Designing a nanobody against the transcriptional regulator YqjI

The target is YqjI from Eubacteriales: MANRNLYRIEMLILKVLEEDDCYGYQLTQTIKEKTGGQIVLKEGTLYPVLYRLLDQGFITDRKELVGRRQTRVYYHLEPAGKEHLDKLIEDYYGLVDAIQCILGSR

The starting nanobody, numbered sequentially like the target, is: QVQLVESGGGLVQAGGSLRLSCAASGIDFEDSIMGWYRQAPGKERELVAGIPVDEDDKYYADSVKGRFTISRDNAKNTVYLQMNSLKPEDTAVYYCAAKEAGSSSGFYWGQGTQVTVSS

Predicted complex (target, then binder):
């Protein structure tokens, strides 16, 4: 039950996509696995963010056939999305550094 | 020229049902992600339901899950939103949205259809 206010969900999604194209279930599973179960994105959180990223042109989608009768929608990070990701990461660590000024080094 | 035309909105009592339709033209419908958004007065537009090319990955907002069903008919280039057990808080303008796979140009939008749910 992570509180999303400290970081932007799209940062995590774009970072995973930087490494490889993924479909929705892969995104949630990869984030869950990499964070040791601490961050589990629900459908109510994941898909509104994906649709926003698609609308902004930060990611694109493609249909792929999986087997004979199924398709999946894979998401792909675009150059504009990579620029956005880099800014999100910079903003996140800037925030962490600012908070550290109050909390002190530990 | 892409056109999305919504229909089926109206006034309904709480507990009732409506079925919205969105007819698409000028788009590769079969290879498009489709969605329904809504916007109540003074609020931001929110994604209510989404249906990708593959129907297995349908999305519903928590506020409508179990009550609304999105579906598509590729032969008719039409996406539907079946709305059951309607509540006054479902009152909004409902918009159809579409995006072709592989495009970075963002979503196309319909003009919207009003849904009003009275108590």
């Amino acid at each position: 039950m992570a509180n999303r206010n400290l970081y932007r969900i799209e940062m995590l999604i774009l970072k995973v996509l930087e490494e490889d194209d993924c479909y929705g279930y892969q995104l949630t599973q990869t984030i869950k696995e990499k964070t040791g179960g601490q961050i589990v994105l629900k459908e109510g959180t994941l898909y509104p963010v994906l649709y926003r990223l698609l609308d902004q042109g930060f990611i694109t989608d493609r249909k792929e056939l999986v087997g004979r009768r199924q398709t999946r929608v894979y998401y792909h990070l675009e150059p504009a999305g990579k620029e956005h990701l880099d800014k999100l990461i910079e903003d996140y660590y800037g925030l962490v550094d600012a908070i550290q000024c109050i909390l002190g080094s530990r | 020229q892409v056109q999305l035309v919504e229909s089926g909105g109206g006034l309904v009592q709480a507990g009732g049902s409506l079925r919205l339709s969105c007819a698409a033209s000028g788009i590769d419908f079969e290879d498009s992600i489709m969605g329904w958004y809504r916007q109540a007065p003074g609020k931001e537009r929110e994604l209510v339901a989404g249906i990708p090319v593959d129907e297995d990955d349908k999305y519903y907002a928590d506020s409508v899950k179990g009550r609304f069903t999105i579906s598509r008919d590729n032969a008719k280039n039409t996406v539907y939103l079946q709305m059951n057990s309607l509540k006054p808080e479902d009152t909004a303008v409902y918009y159809c949205a579409a995006k072709e796979a592989g495009s970075s140009s963002g979503f196309y939008w319909g003009q919207g259809t009003q849904v009003t749910v009275s108590s």

All structures and effects described here are computed predictions, with no binding measurements behind them.

What does D54L/D56N/G102R do to the nanobody? It is expected to hurt. In CDR2, L54 extends the aspartate's contact with target T71 to R72 and V73, while position 56 has no steady contact either way. In CDR3, R102 keeps the glycine's backbone hydrogen bond with target D61 and adds contact with R62. Two arginines may make poor neighbours, but the contacts give no clear cause, and the starting sequence remains the working design.

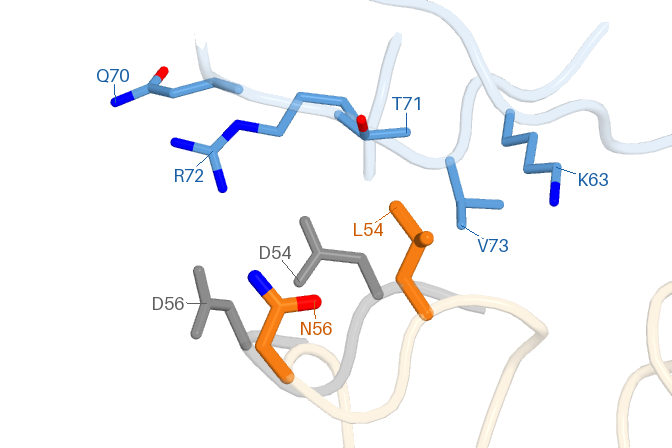
D54L and D56N near target T71, R72 and V73, with old side chains gray, new ones orange and target residues blue. Here and below, any dashes link polar atoms that lie close in one sampled model; the text goes by what most predictions agree on, which may be fewer bonds.

How does D57N/G106D fare? It ranks far worse, and the binder can no longer be placed reliably. Binder D57 only grazes target Y47, and G106 brushes target L54 and D55. An aspartate at 106 may be repelled by that D55, though either replacement could be responsible.

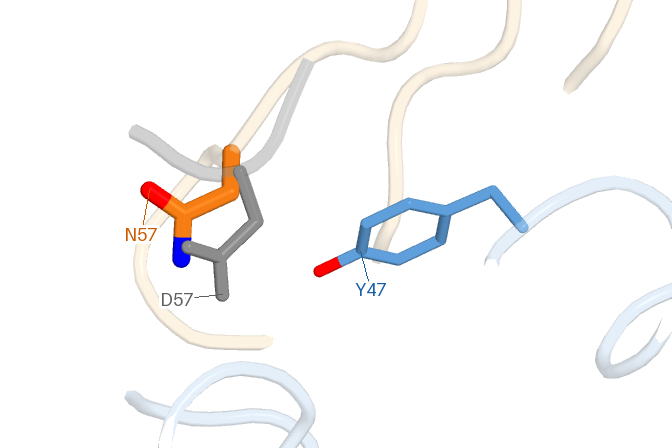
D57N beside target Y47, overlaid on the earlier pose.

What about M34L, in CDR1? It is predicted to boost binding and joins the working design. The methionine hardly meets target Y51, whereas L34 hydrogen-bonds to it through the backbone, although binder D31 loses its salt bridge to target K63. Since the side chain does not make the new bond, leucine may act by adjusting how the loop sits.

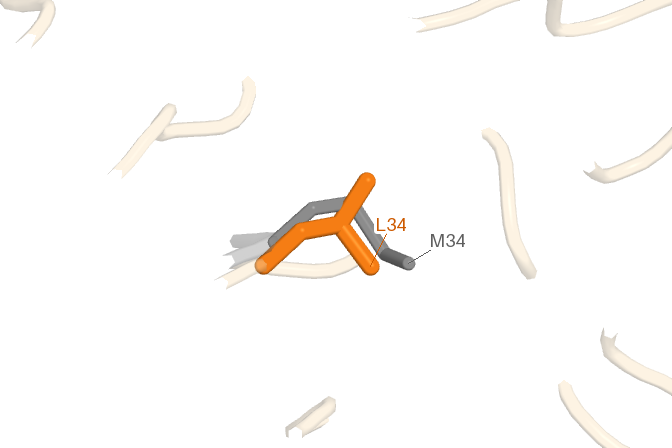
M34L, with no target residue close enough to draw.

Does A101K/S103Y change the picture? The prediction is that it does heavy damage, leaving no dependable pose. In CDR3, A101 and S103 lie lightly against target D61 and T60. Lysine could in principle pair with D61, but target K63 is also near, and two much larger side chains may crowd this strand.

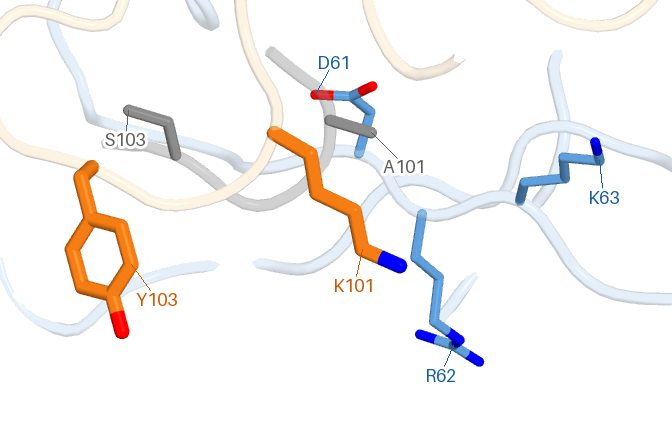
A101K and S103Y near target D61, R62 and K63, overlaid on the earlier pose.

Where does K58T/A101H/S104V lead? The modelled interaction gets much stronger, and all three replacements are kept. H101 turns a glancing contact into a hydrogen bond with target D61 and rests against D61 and K63. V104 settles against target T60 and E78, where serine only skimmed G57 and T60. Position 58 has no steady contact before or after. Binder D31 regains its salt bridge, while F107 loses touch with target L54. A closer fit of CDR3 along the strand is the likely benefit, though no single replacement can be credited.

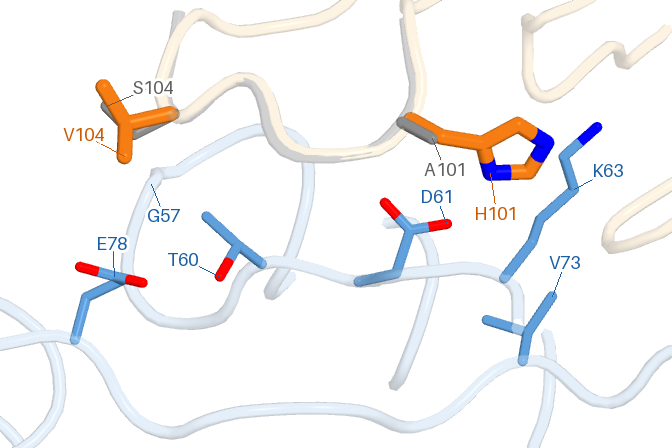
A101H and S104V among target T60, D61, K63 and E78.

What happens with G50V/P52I/F107Y? Binding is predicted to diminish sharply, and the pose becomes uncertain. Binder G50 sits at the edge of target Y51, P52 leans on target Y47, and F107 lies against target Y51 and D55. Each replacement adds bulk beside these helix residues, where room may be short.

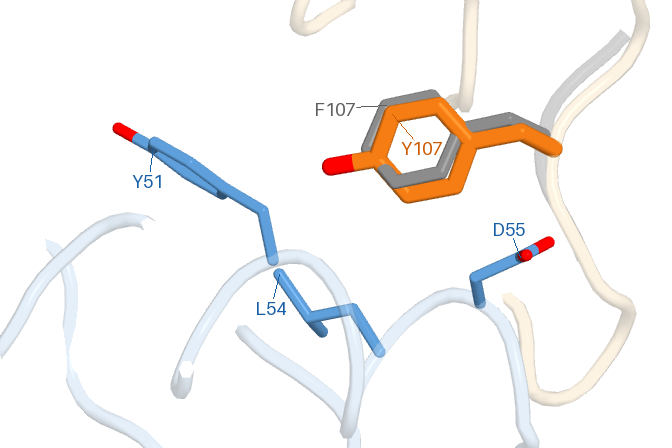
F107Y near target Y51, L54 and D55.

And P52I/V104S? This design ranks much worse. Binder I52 meets target V73 in place of Y47, and S104 gives up the valine's contacts with T60 and E78. Binder E55 gains a hydrogen bond to target T71, but V53 comes away from T71 and V73, and I33 from D61.

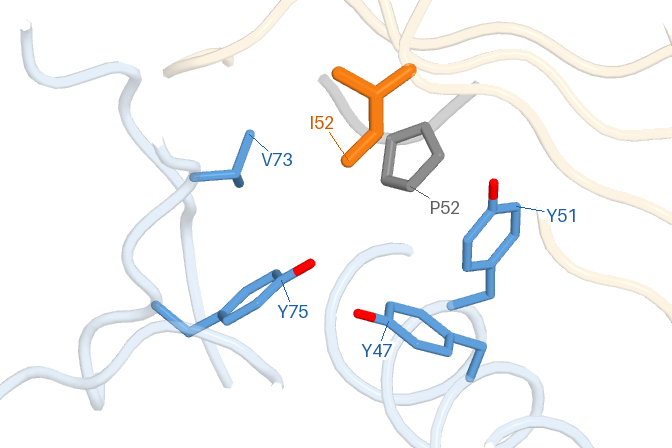
P52I among target Y47, Y51, V73 and Y75.

What does P52I do on its own? It is expected to hurt badly. I52 again trades target Y47 for V73, and binder I33 and V53 lose the same contacts. E55 now touches target T71 and F107 returns to target L54, evidently without making up the difference. Proline restricts the backbone, so removing it may let CDR2 settle into a less suitable shape.

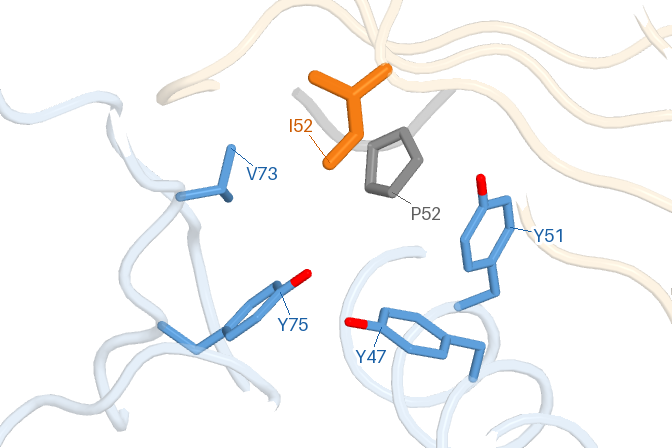
P52I alone, with target Y47, Y51, V73 and Y75.

How about L34H/K99V? The pair is predicted to be very damaging, with no trustworthy placement of the binder. L34 supplies a backbone bond to target Y51, and the long K99 side chain in CDR3 reaches target L54. Valine may be too short for that job, and a polar histidine may unsettle a position that usually faces the nanobody's core.

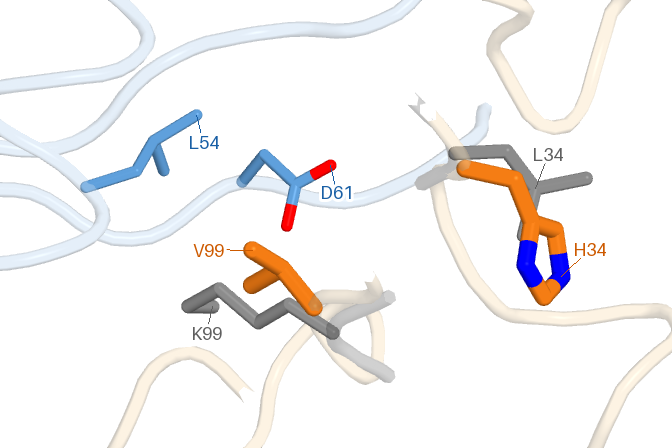
L34H and K99V with target L54 and D61, overlaid on the earlier pose.

What is the effect of I51V/Y59N in CDR2? The design ranks far lower, and its pose is unresolved. Binder I51 bonds to target Y51 through its backbone, which valine could also do. Binder Y59, however, spreads its ring over target G44, Y47 and P48, a surface that asparagine can hardly cover, making it the likelier culprit.

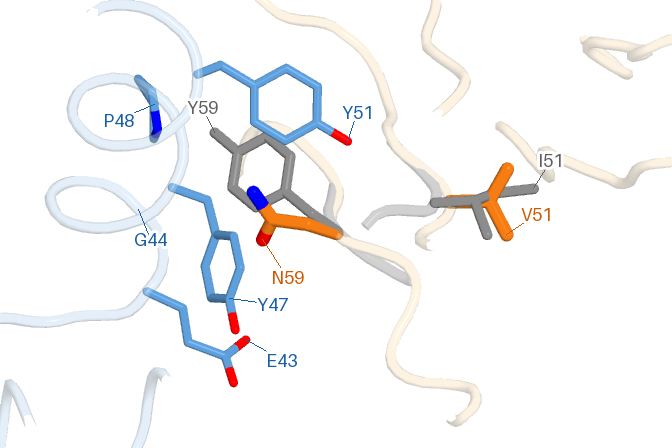
I51V and Y59N near target G44, Y47, P48 and Y51, overlaid on the earlier pose.

What comes of P52I/V104P? A steep loss of binding is predicted, and no convincing pose emerges. The design replaces both the proline against target Y47 and the valine against T60 and E78. P52I already ranks poorly alone, so the effect of a proline in CDR3 cannot be separated out.

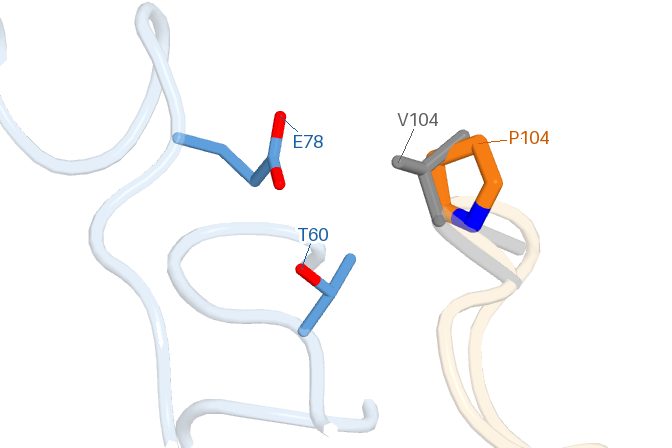
V104P near target T60 and E78, overlaid on the earlier pose.

How does P52I/E55P turn out? It is predicted to be advantageous, and both replacements enter the working design. I52 now keeps the proline's contact with target Y47 and also reaches Y51 and V73. Binder D56 gains a hydrogen bond to the backbone of target T71, and binder D57 rests on Y47 and hydrogen-bonds to it, while I33 loses target D61. Binder position 55 has no steady contact as either residue, yet E55P reverses the outcome of P52I alone. The new proline probably holds CDR2 in a shape that lets isoleucine fill this hydrophobic patch.

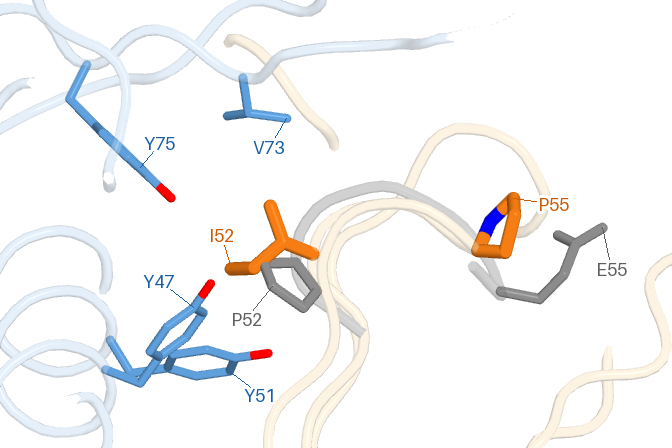
P52I and E55P with target Y47, Y51, V73 and Y75.

What follows from I52V/D56N/Y59R? The modelled interaction weakens greatly, and the binder's position is in doubt. Valine shortens the side chain spanning target Y47, Y51 and V73, and asparagine alters the residue bonded to the T71 backbone. Arginine might pair with target E43, but it replaces a ring lying across E43, Y47 and P48. Any of these could contribute.

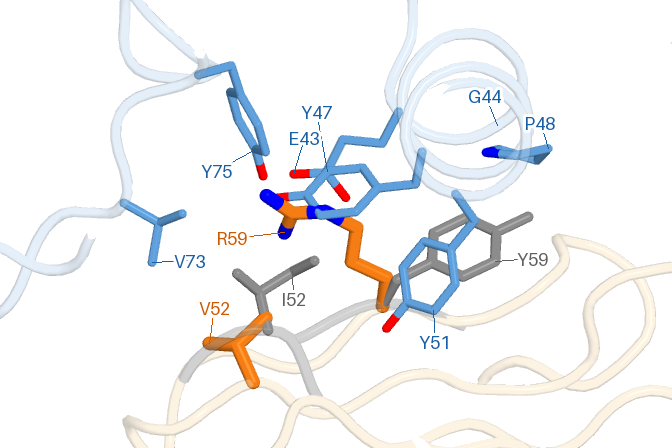
I52V and Y59R near target E43, Y47, P48, Y51 and V73, overlaid on the earlier pose.

How does CDR3 take K99Y/G106H? This is expected to hurt severely, and it yields no reliable complex. In the working design, K99 both touches target L54 and forms a salt bridge with D61, which tyrosine cannot do. Histidine also puts a ring where glycine just brushes target L54 and D55.

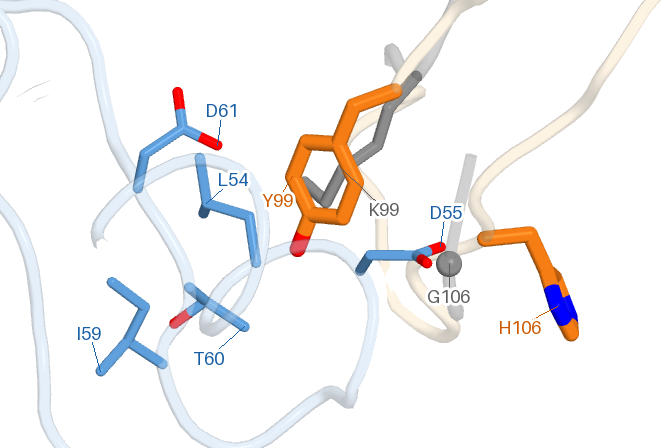
K99Y and G106H near target L54, D55 and D61, overlaid on the earlier pose.

What does D31E/Y59T/G102Q bring? It ranks much worse, and the pose shifts. Binder E31 preserves the salt bridge to target K63, and Q102 keeps the backbone bonds to D61 while adding contact with R62. Binder T59 retains only Y47 of the tyrosine's three partners. Binder D56 loses its bond to T71, and D57 lets go of Y47. The missing ring plausibly loosens CDR2, though it is not tested alone.

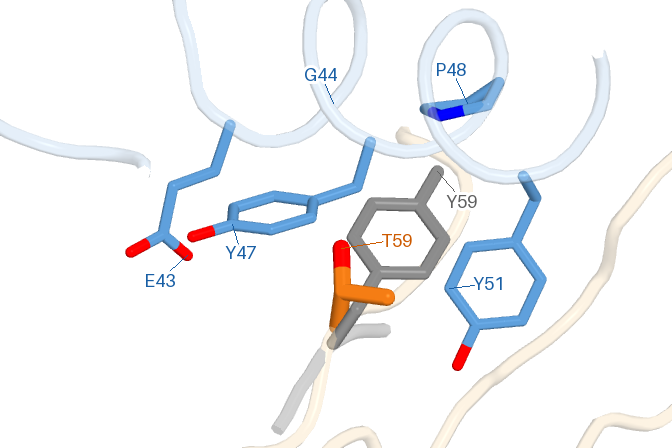
Y59T beside target E43, Y47 and P48.

What about L34M/S105Y? Predicted binding falls steeply. Binder M34 keeps the backbone bond to target Y51, so that bond does not require leucine, and Y105 grazes target L54 just as serine did. The losses appear in CDR2, where I51, D56 and D57 give up their hydrogen bonds to target Y51, T71 and Y47. The local contacts do not explain why.

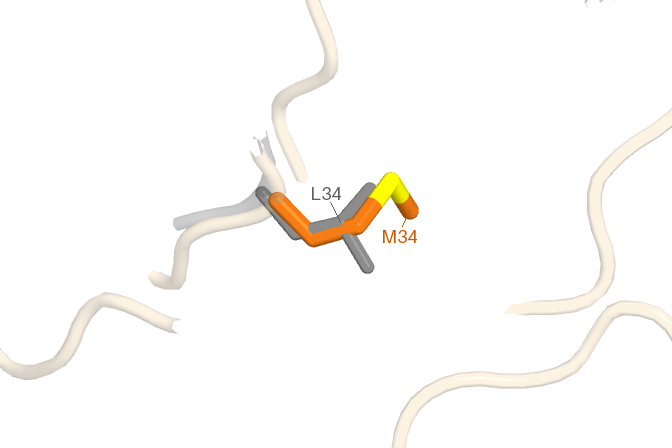
L34M, with no target residue near enough to show.

How does I51K/V53E/F107H compare? It is predicted to be highly damaging. Binder K51 keeps the backbone bond to target Y51, and H107 retains the phenylalanine's contacts while adding a hydrogen bond to target D55. Binder E53 still touches T71 but loses V73, and D56 and D57 lose their hydrogen bonds again. Putting charges at two hydrophobic positions may distort CDR2 by more than an extra bond can repay.

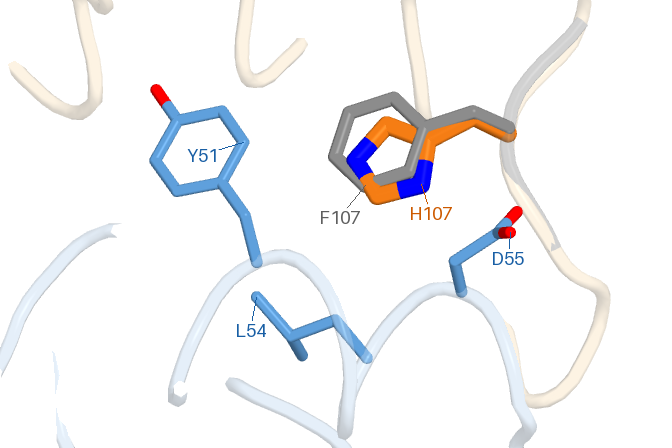
F107H with target Y51, L54 and D55.

The best design carries M34L/P52I/E55P/K58T/A101H/S104V, ranks far better than the start and has a confidently predicted interface. Its sequence is: QVQLVESGGGLVQAGGSLRLSCAASGIDFEDSILGWYRQAPGKERELVAGIIVDPDDTYYADSVKGRFTISRDNAKNTVYLQMNSLKPEDTAVYYCAAKEHGSVSGFYWGQGTQVTVSS

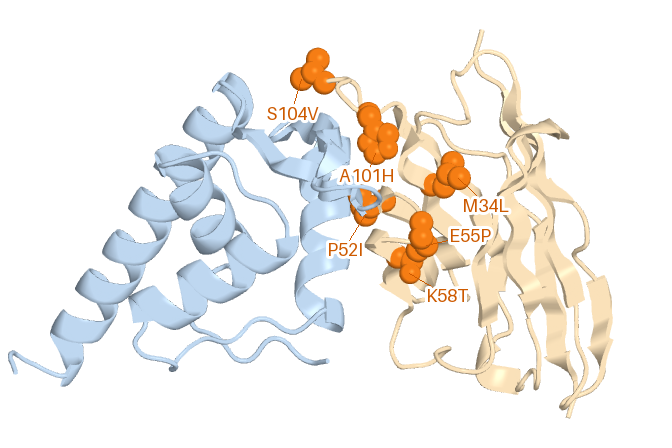
The final complex, with the target pale blue, the binder pale orange and the side chains that differ from the start as orange spheres.

On the target's helix, the predictions favor hydrophobic cover and hydrogen bonds around Y47 and Y51. Binder I33, Y37, L47, I52 and F107 surround Y51, and the backbones of L34 and I51 bond to it. F107 also meets target L54 and D55, while the broad ring of Y59 covers E43, Y47 and P48. Isoleucine at 52 is favored only alongside proline at 55, with V53 against target T71 and V73, and D56 and D57 bonding to T71 and Y47.

Along the target's strand, the predictions favor polar partners. D61 takes a salt bridge from binder K99 and hydrogen bonds from H101 and the G102 backbone, K63 pairs with an acidic residue at 31, and a compact V104 rests against target G57 and T60. They argue against removing the proline at 52 by itself and, less certainly because these replacements come in groups, against losing Y59 or K99, enlarging G102 or G106, or placing charges at binder positions 51 and 53.